Reading a nanobody interface on a DUF1491 protein

The surface we are looking at belongs to a DUF1491 domain-containing protein from Alphaproteobacteria. It takes in part of a helix, stretches of beta strand and the loops around them, and the binder that covers it is a nanobody of 113 residues.

The target sequence is: MFGIATSIIVQRLTQMVNNQAGYAVVVHRGDPTGGILLVLLEHPCGINLFQPERHLETNTIEWRLAKENMPEAEARQWVEHYTSFDADAWVISLEGKGSDDAMALLQDLVA

The starting nanobody is: QVQLQESGGGLVQPGGSLRLSCAASGTDFRFLAMGWYRQAPGKERELVASISPRGRTKYAESVEGRFTISRDNVKNTLYLQMNSLKPEDTAMYYCRDPIYESWGQGTQVTVSS

Backbone model:
């Protein structure tokens, strides 16, 4: 999927956020080697969902905004539904300090 | 935006076969879990088959053993091979992306003598 084990990506991201006194949690654990990664960014206005998209022309992966400003209950419901459909997917939630740096690291790790 | 286009439907006799295609554009579909759904007149849409990005498949009991879902990540195309078709399989068939919750326009499958 990403050229690096998804479990390693998740470990690096969660450590970065938590080490900067943010809050990171694994919402759903997927396949450690090849599960896709979905990222929930939590902010005061709601929860944003990001998913990977590969552009064949540039051979780059972008984290595209797929859902915006979800209330917490809606996000939890969506995660439960989606992971019943794709149990190999990883879902992580990032909040607070370090979240922007984690998204930048994510971009570098999958490049 | 993800765009989905179904094709391959038609009129077929009971016991016949059809192969549906769903072309995806606007994204590299290898990251998407995909599904085939169907809707018969007066009924709700139901999941027929799903396939994960890694190729793991699930089927509705009513079609297991007769239908096969597959994907070609190079061509960004999802397939549904339908064998041993029955009149009960008559429906509009849709492919779907559960992340963006996109639907195609559908392709009609009609099984009758």
């Amino acid at each position: 999927m990403f050229g690096i084990a998804t479990s390693i990506i998740v470990q690096r991201l969660t450590q970065m956020v938590n080490n900067q006194a943010g809050y990171a949690v694994v919402v759903h654990r997927g396949d450690p080697t090849g599960g896709i990664l979905l990222v929930l960014l939590e902010h005061p206005c709601g929860i944003n969902l990001f998913q990977p998209e590969r552009h064949l022309e540039t051979n780059t992966i972008e984290w595209r905004l797929a859902k915006e400003n979800m209330p917490e209950a809606e996000a939890r419901q969506w995660v439960e539904h989606y992971t019943s459909f794709d149990a190999d997917a990883w879902v992580i939630s990032l909040e607070g300090k370090g979240s922007d740096d984690a998204m930048a690291l994510l971009q570098d790790l999958v490049a | 935006q993800v765009q989905l286009q179904e094709s391959g439907g038609g009129l077929v006799q009971p016991g016949g076969s059809l192969r549906l295609s769903c072309a995806a554009s606007g994204t590299d579909f290898r990251f998407l879990a995909m599904g085939w759904y169907r809707q018969a007149p007066g009924k709700e849409r139901e999941l027929v088959a799903s396939i994960s990005p890694r190729g793991r498949t699930k089927y509705a009991e009513s079609v297991e053993g007769r239908f096969t879902i597959s994907r070609d990540n190079v061509k960004n195309t999802l397939y549904l091979q339908m064998n041993s078709l029955k009149p009960e399989d008559t429906a509009m068939y849709y492919c779907r992306d559960p992340i963006y919750e996109s639907w195609g326009q559908g392709t009609q499958v009609t099984v009758s003598s």

Residues are numbered sequentially along each chain, with no antibody scheme. All structures and binding effects here are computed by a model, and none is measured. In each round, a script mutates the working design, meaning the best so far, and the variant is compared with it. At the outset, the model cannot place the nanobody on the target with confidence.

We begin with T27I+G35S+S52F, which ranks lower than the start. Two CDR1 positions and one in CDR2 gain bulk, but the placement stays uncertain, so there are no contacts to explain the drop.

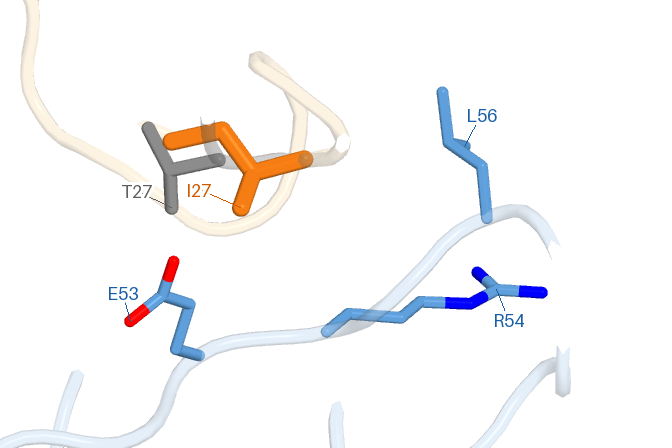
T27I near target Glu53, Arg54 and Leu56, with the old side chain gray, the new one orange and the target's residues blue. The close-ups each come from a single predicted structure, whose polar contacts are dashed; the text follows the consensus of the predictions, so the two can differ.

Round two, L32S+A33L+M34F, is disfavored by the calculation. It rewrites three consecutive CDR1 residues without producing a reliable pose, and we cannot apportion the blame.

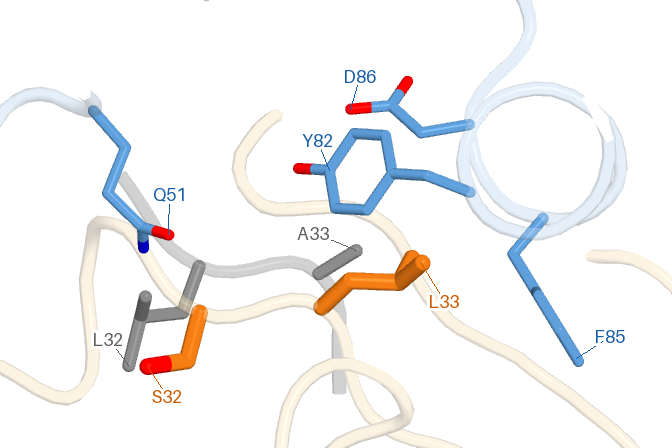
A33L and L32S with target Gln51, Tyr82, Phe85 and Asp86.

A33M on its own is inferior by the score. Again there is no trustworthy complex to inspect, though both variants that enlarge the nanobody's Ala33 have lost ground, which may mean that room is limited there.

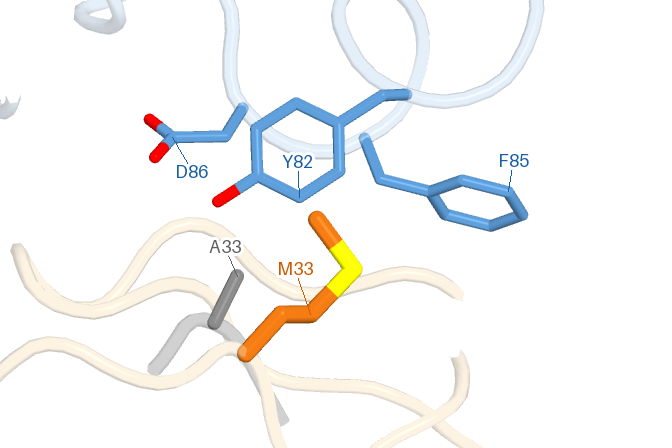
A33M beside target Tyr82, Phe85 and Asp86.

With T27M, the ranking is essentially unchanged. A longer, nonpolar side chain at this CDR1 position leaves the binding mode unresolved, and we keep threonine.

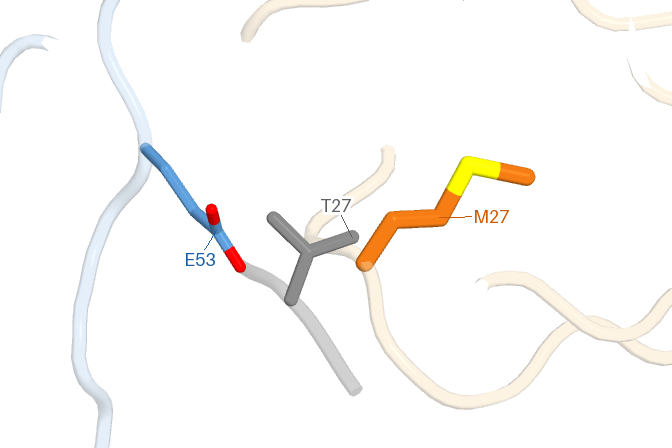
T27M and target Glu53.

R56I, in CDR2, also comes out about level. The isoleucine just grazes target Asp88, whose charge it cannot complement. The starting sequence remains the working design.

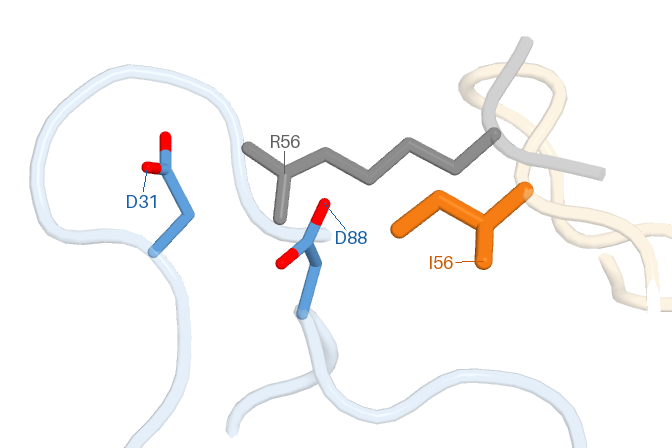
R56I with target Asp31 and Asp88.

Round six tries S50F+S52I+P53K, and it ranks lower. Two small CDR2 serines become bulky and a rigid proline becomes a flexible, charged lysine. Without a dependable pose, the cause stays open.

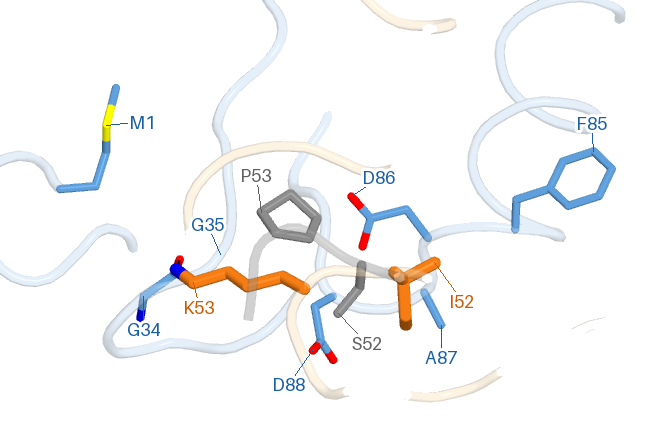
P53K and S52I among target Met1, Gly34, Gly35 and Phe85 through Asp88.

Back in CDR1, the calculation disfavors L32F. The aromatic ring does not settle the nanobody onto the target, and no contact accounts for the loss.

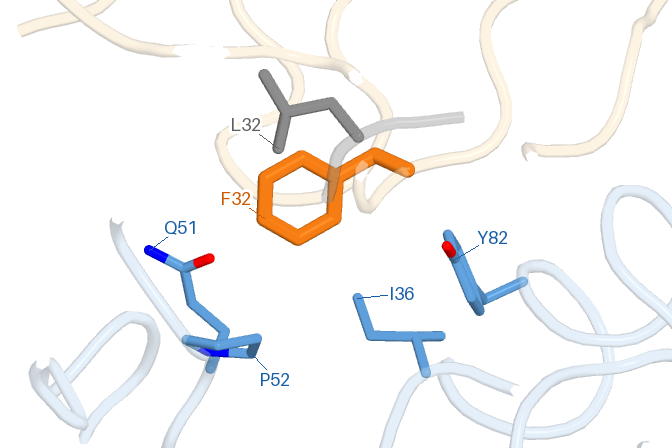
L32F with target Ile36, Gln51, Pro52 and Tyr82.

Next door, F31M scores about the same as the working design. The methionine lies against target Met1, Phe2, Pro52 and Glu53, a partly greasy patch that should suit it. Those contacts bring no clear advantage, so phenylalanine stays.

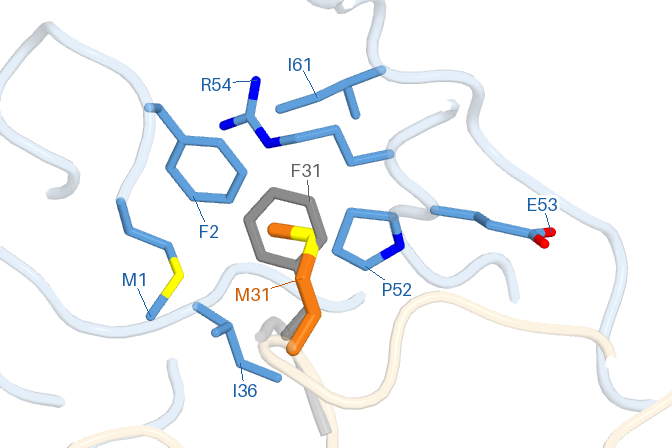
F31M with target Met1, Phe2, Ile36, Pro52, Glu53, Arg54 and Ile61.

Round nine is R30S, and it is predicted to boost binding. The new CDR1 serine only brushes target Arg54, so the benefit probably comes from removing a long, positive side chain near another positive charge. That is an inference, since we have no reliable view of the old arginine. R30S enters the working design, and we now have a pose to reason from.

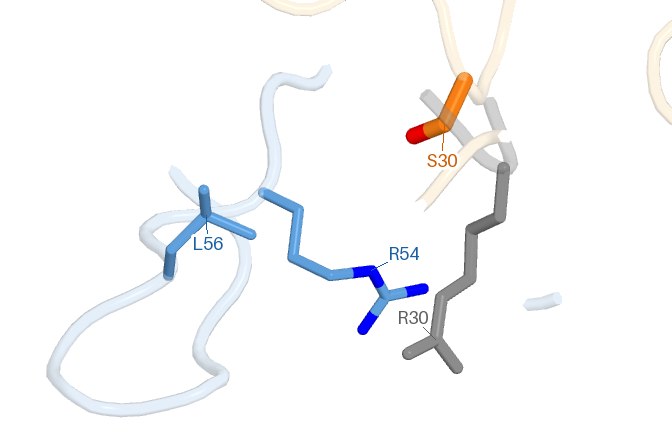
R30S near target Arg54 and Leu56.

Moving to CDR3, I99W is expected to reduce affinity. The nanobody's Ile99 rests against target Gln51, Ala66, Lys67 and Trp78, and its backbone hydrogen-bonds to the last two. With tryptophan the pose becomes uncertain, perhaps because the large, flat ring cannot fit where strand meets helix.

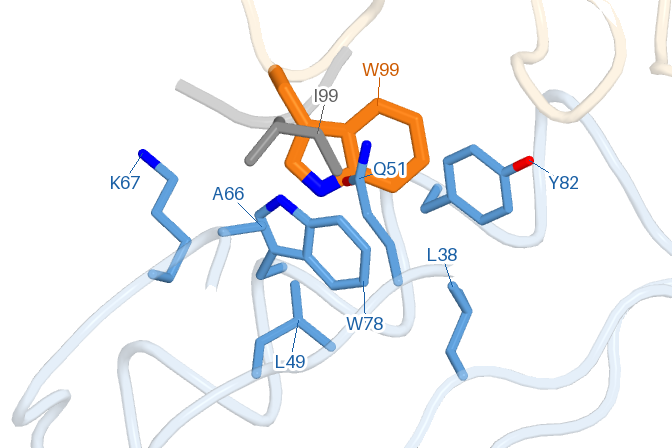
I99W with target Leu38, Leu49, Gln51, Ala66, Lys67, Trp78 and Tyr82.

F31Q ranks far lower. In the working design, the CDR1 phenylalanine nestles among target Met1, Ile36, Pro52, Glu53, Arg54 and Ile61, and with glutamine the model loses the placement. Recall that the similarly sized methionine was tolerated in the starting sequence. The likely problem is a polar amide on a surface better served by a nonpolar group.

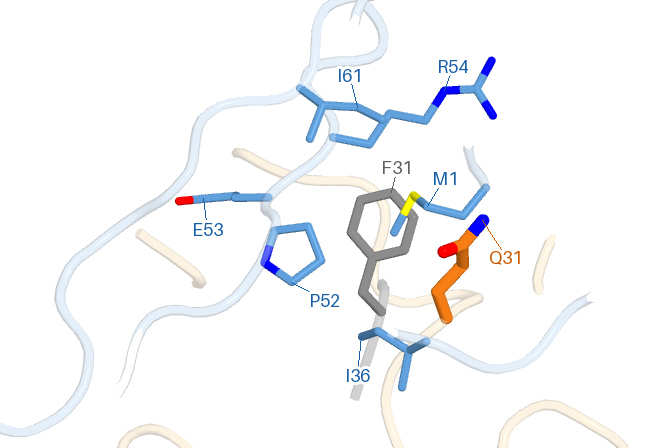
F31Q with target Met1, Ile36, Pro52, Glu53, Arg54 and Ile61.

Round twelve combines F31P+R56N+Y100R and is inferior by the score. Proline keeps only target Met1 from the phenylalanine's partners. Asparagine gives up the salt bridge that the nanobody's Arg56 makes to target Asp88. In CDR3, Tyr100 had hydrogen-bonded to the backbone of target Ala66; arginine instead pairs with target Glu53 but comes close to the like-charged Arg64. Any of these changes could contribute.

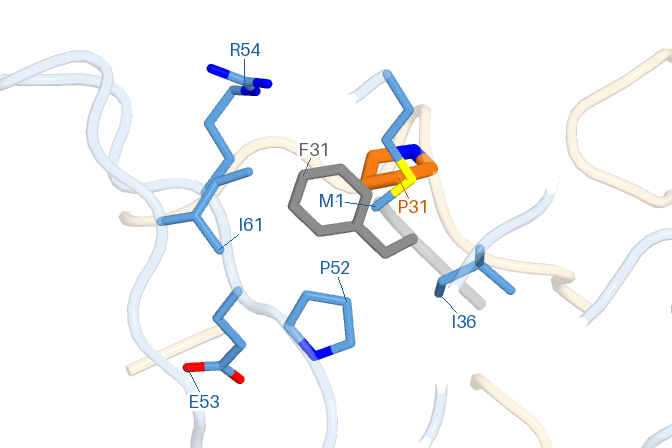
F31P with target Met1, Ile36, Pro52, Glu53, Arg54 and Ile61.

Now I99L, which is favored by the calculation. Moving one branch of the side chain is enough to shift the pose. Leucine keeps target Gln51, trades Ala66, Lys67 and Trp78 for Leu38 and Tyr82, and directs its backbone hydrogen bond to Gln51. Meanwhile the nanobody's Asp28 gains a salt bridge to target Arg54. Leucine's shape seems to fit this nonpolar spot better, although the gain may belong to the whole rearrangement. We carry I99L forward alongside R30S.

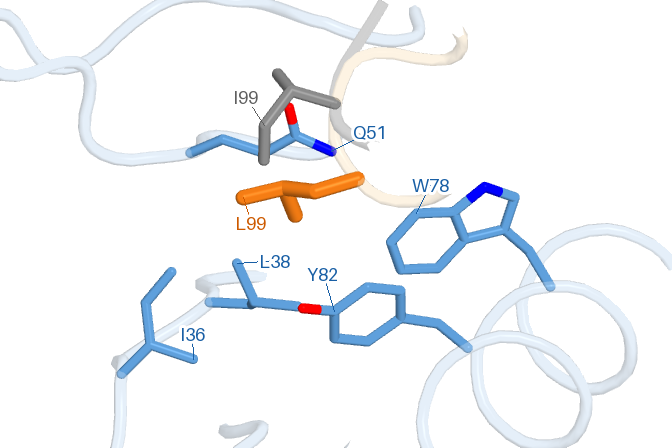
I99L with target Ile36, Leu38, Gln51, Trp78 and Tyr82, the old binder laid onto the new pose.

G26S+S50G+L99H is predicted to diminish binding sharply. The nanobody's Gly26 has no steady target partner, but Ser50 leans on target Phe85, and Leu99 holds the contacts we just saw. The variant cannot be placed confidently. Putting polar histidine against target Leu38 and Tyr82 is a plausible cost, as is deleting the serine side chain, but this round does not separate them.

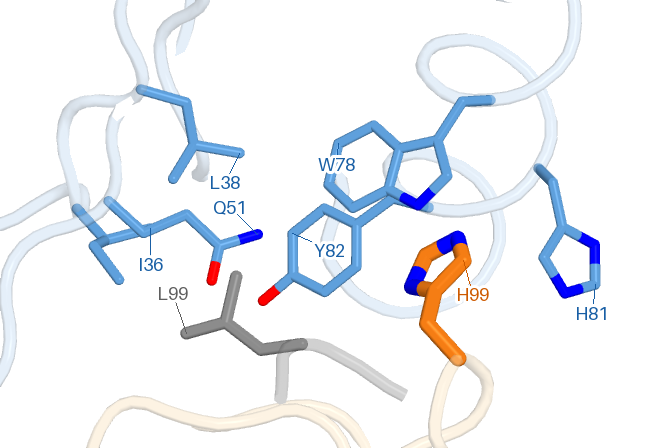
L99H with target Ile36, Leu38, Gln51, Trp78, His81 and Tyr82, the variant laid onto the earlier design's pose.

Round fifteen, Y100F, is strongly disfavored. Since the pose shifted, the nanobody's Tyr100 has been hydrogen-bonding to the backbone of target Pro52. Phenylalanine lacks the hydroxyl, loses that bond and lies against target Arg64. The bond from the nanobody's Glu101 to target Trp78 disappears too, and extra packing by its Phe31 does not compensate. The hydroxyl appears to hold CDR3 in position.

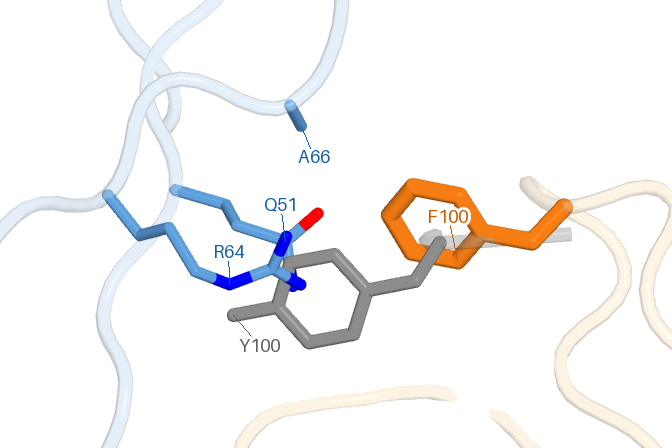
Y100F with target Gln51, Arg64 and Ala66, the old binder laid onto the new pose.

F31L+R54L+P98E, one mutation in each CDR, ranks far higher. Leu31 stays nonpolar and touches target Met1, where phenylalanine had been touching Ile36. The nanobody's own Arg54 had salt bridges to target Asp31 and Asp88, and leucine simply packs against both. Glu98 keeps the proline's contact with target Phe85 but lets go of Tyr82.

Notice that salt bridges are lost while the prediction improves, so these direct contacts explain little. A better overall seating may be the answer: the nanobody's Ala33 now packs on target Tyr82, its Ser52 on Asp86 and its Arg56 on Asp88, although its Leu99 leaves Leu38. No single mutation can claim the credit, and all three join the working design.

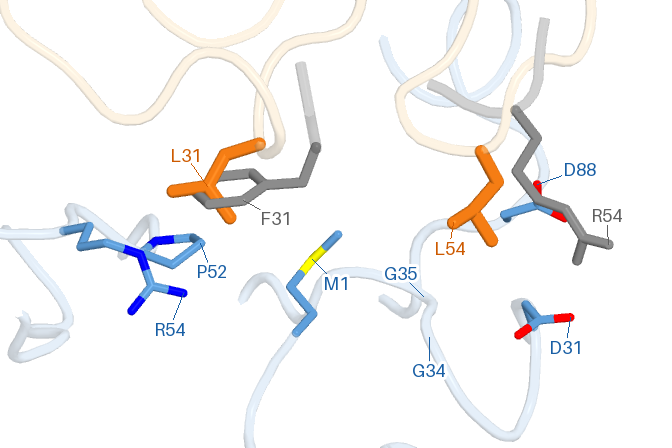
F31L and R54L with target Met1, Asp31, Gly34, Gly35, Pro52, Arg54 and Asp88.

In round seventeen, D28R is expected to reduce affinity substantially. The CDR1 aspartate forms a salt bridge with target Arg54. Arginine still reaches that residue, but now positive faces positive, and the bond from the nanobody's Glu101 to target Trp78 is lost as well. Turning attraction into repulsion is the natural reading, and it echoes what we inferred at position 30.

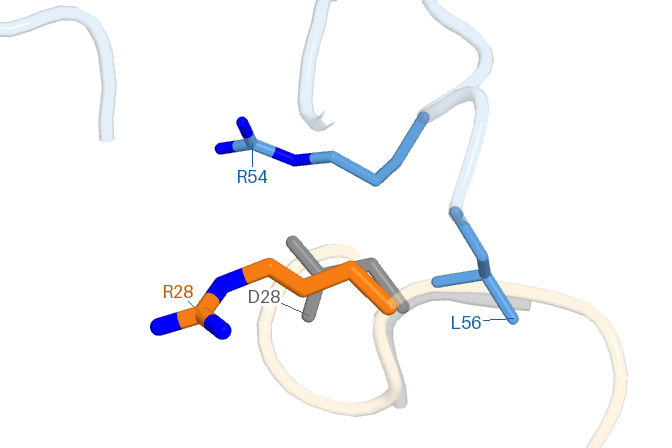
D28R near target Arg54 and Leu56.

L31P+K58N+Y100F is far inferior by the score. Proline still touches target Met1. The nanobody's Lys58 hydrogen-bonds to the backbone of target Ser84, which the shorter asparagine hardly reaches. Phe100 packs against target Gln51, Glu53 and Arg64, yet again gives up the bond to Pro52. Y100F was costly alone, making it the leading suspect, though the other two may add to the loss.

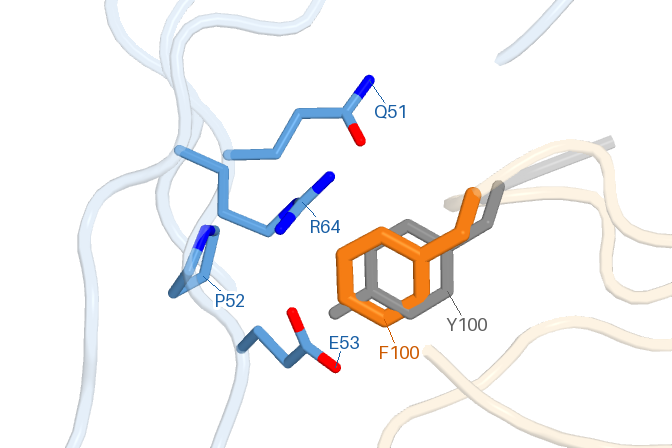
Y100F with target Gln51, Pro52, Glu53 and Arg64.

Then comes P53I, which the calculation disfavors. The CDR2 proline sits against target Asp86. Isoleucine keeps that contact and adds target Gly35 and Ile36, while the nanobody's Ser52 gains a hydrogen bond to target Asp88. The contacts do not explain the drop; proline's rigidity may help shape the loop.

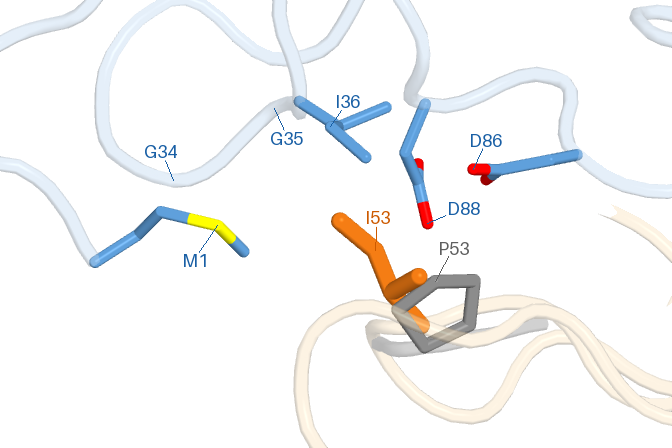
P53I with target Met1, Gly34, Gly35, Ile36, Asp86 and Asp88.

The best design overall is therefore the one from round sixteen, carrying R30S+F31L+R54L+P98E+I99L. It ranks far higher than the start and has a confidently predicted interface.

Its sequence is: QVQLQESGGGLVQPGGSLRLSCAASGTDFSLLAMGWYRQAPGKERELVASISPLGRTKYAESVEGRFTISRDNVKNTLYLQMNSLKPEDTAMYYCRDELYESWGQGTQVTVSS

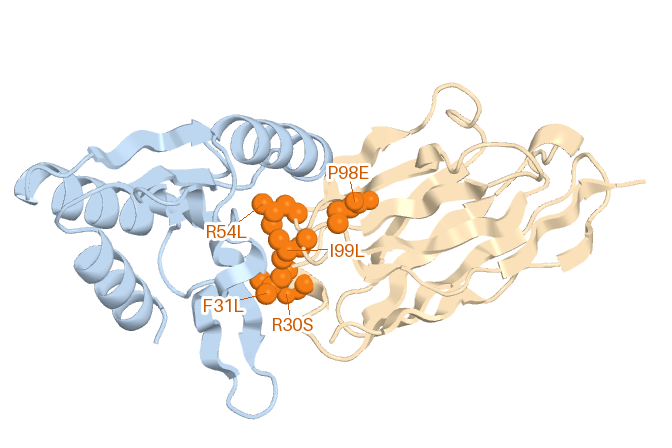
The whole final complex, with the target pale blue, the binder pale orange and the side chains that differ from the start as orange spheres.

So what does this target want, according to the predictions? In CDR3, they favor leucine at 99, which finishes against target Ile36, Gln51 and Tyr82, and tyrosine at 100, with its hydroxyl available to the backbone of target Pro52. The nanobody's Glu101 adds a salt bridge to target Lys67 and a hydrogen bond to Trp78, though it was never varied.

In CDR1, they favor a negative charge at 28 facing target Arg54, a small neutral residue at 30, and a nonpolar side chain such as leucine at 31, beside target Met1. Alanine suits position 33, where it meets target Tyr82 and Phe85. That Phe85 ring is also covered by the nanobody's Ser50, Glu98 and framework Leu47.

In CDR2, the favored design keeps proline at 53 against target Asp86, with Leu54 and Arg56 at target Asp88 and Lys58 reaching the backbone of Ser84. The separate worth of those last three is unproven, and replacing Arg56 made little difference in the starting design.

The predictions argue against positive charge near target Arg54, glutamine at nanobody position 31, added bulk at 33, tryptophan at 99 and losing the hydroxyl at 100. On this surface, they favor matched shape and charge over simply adding contacts.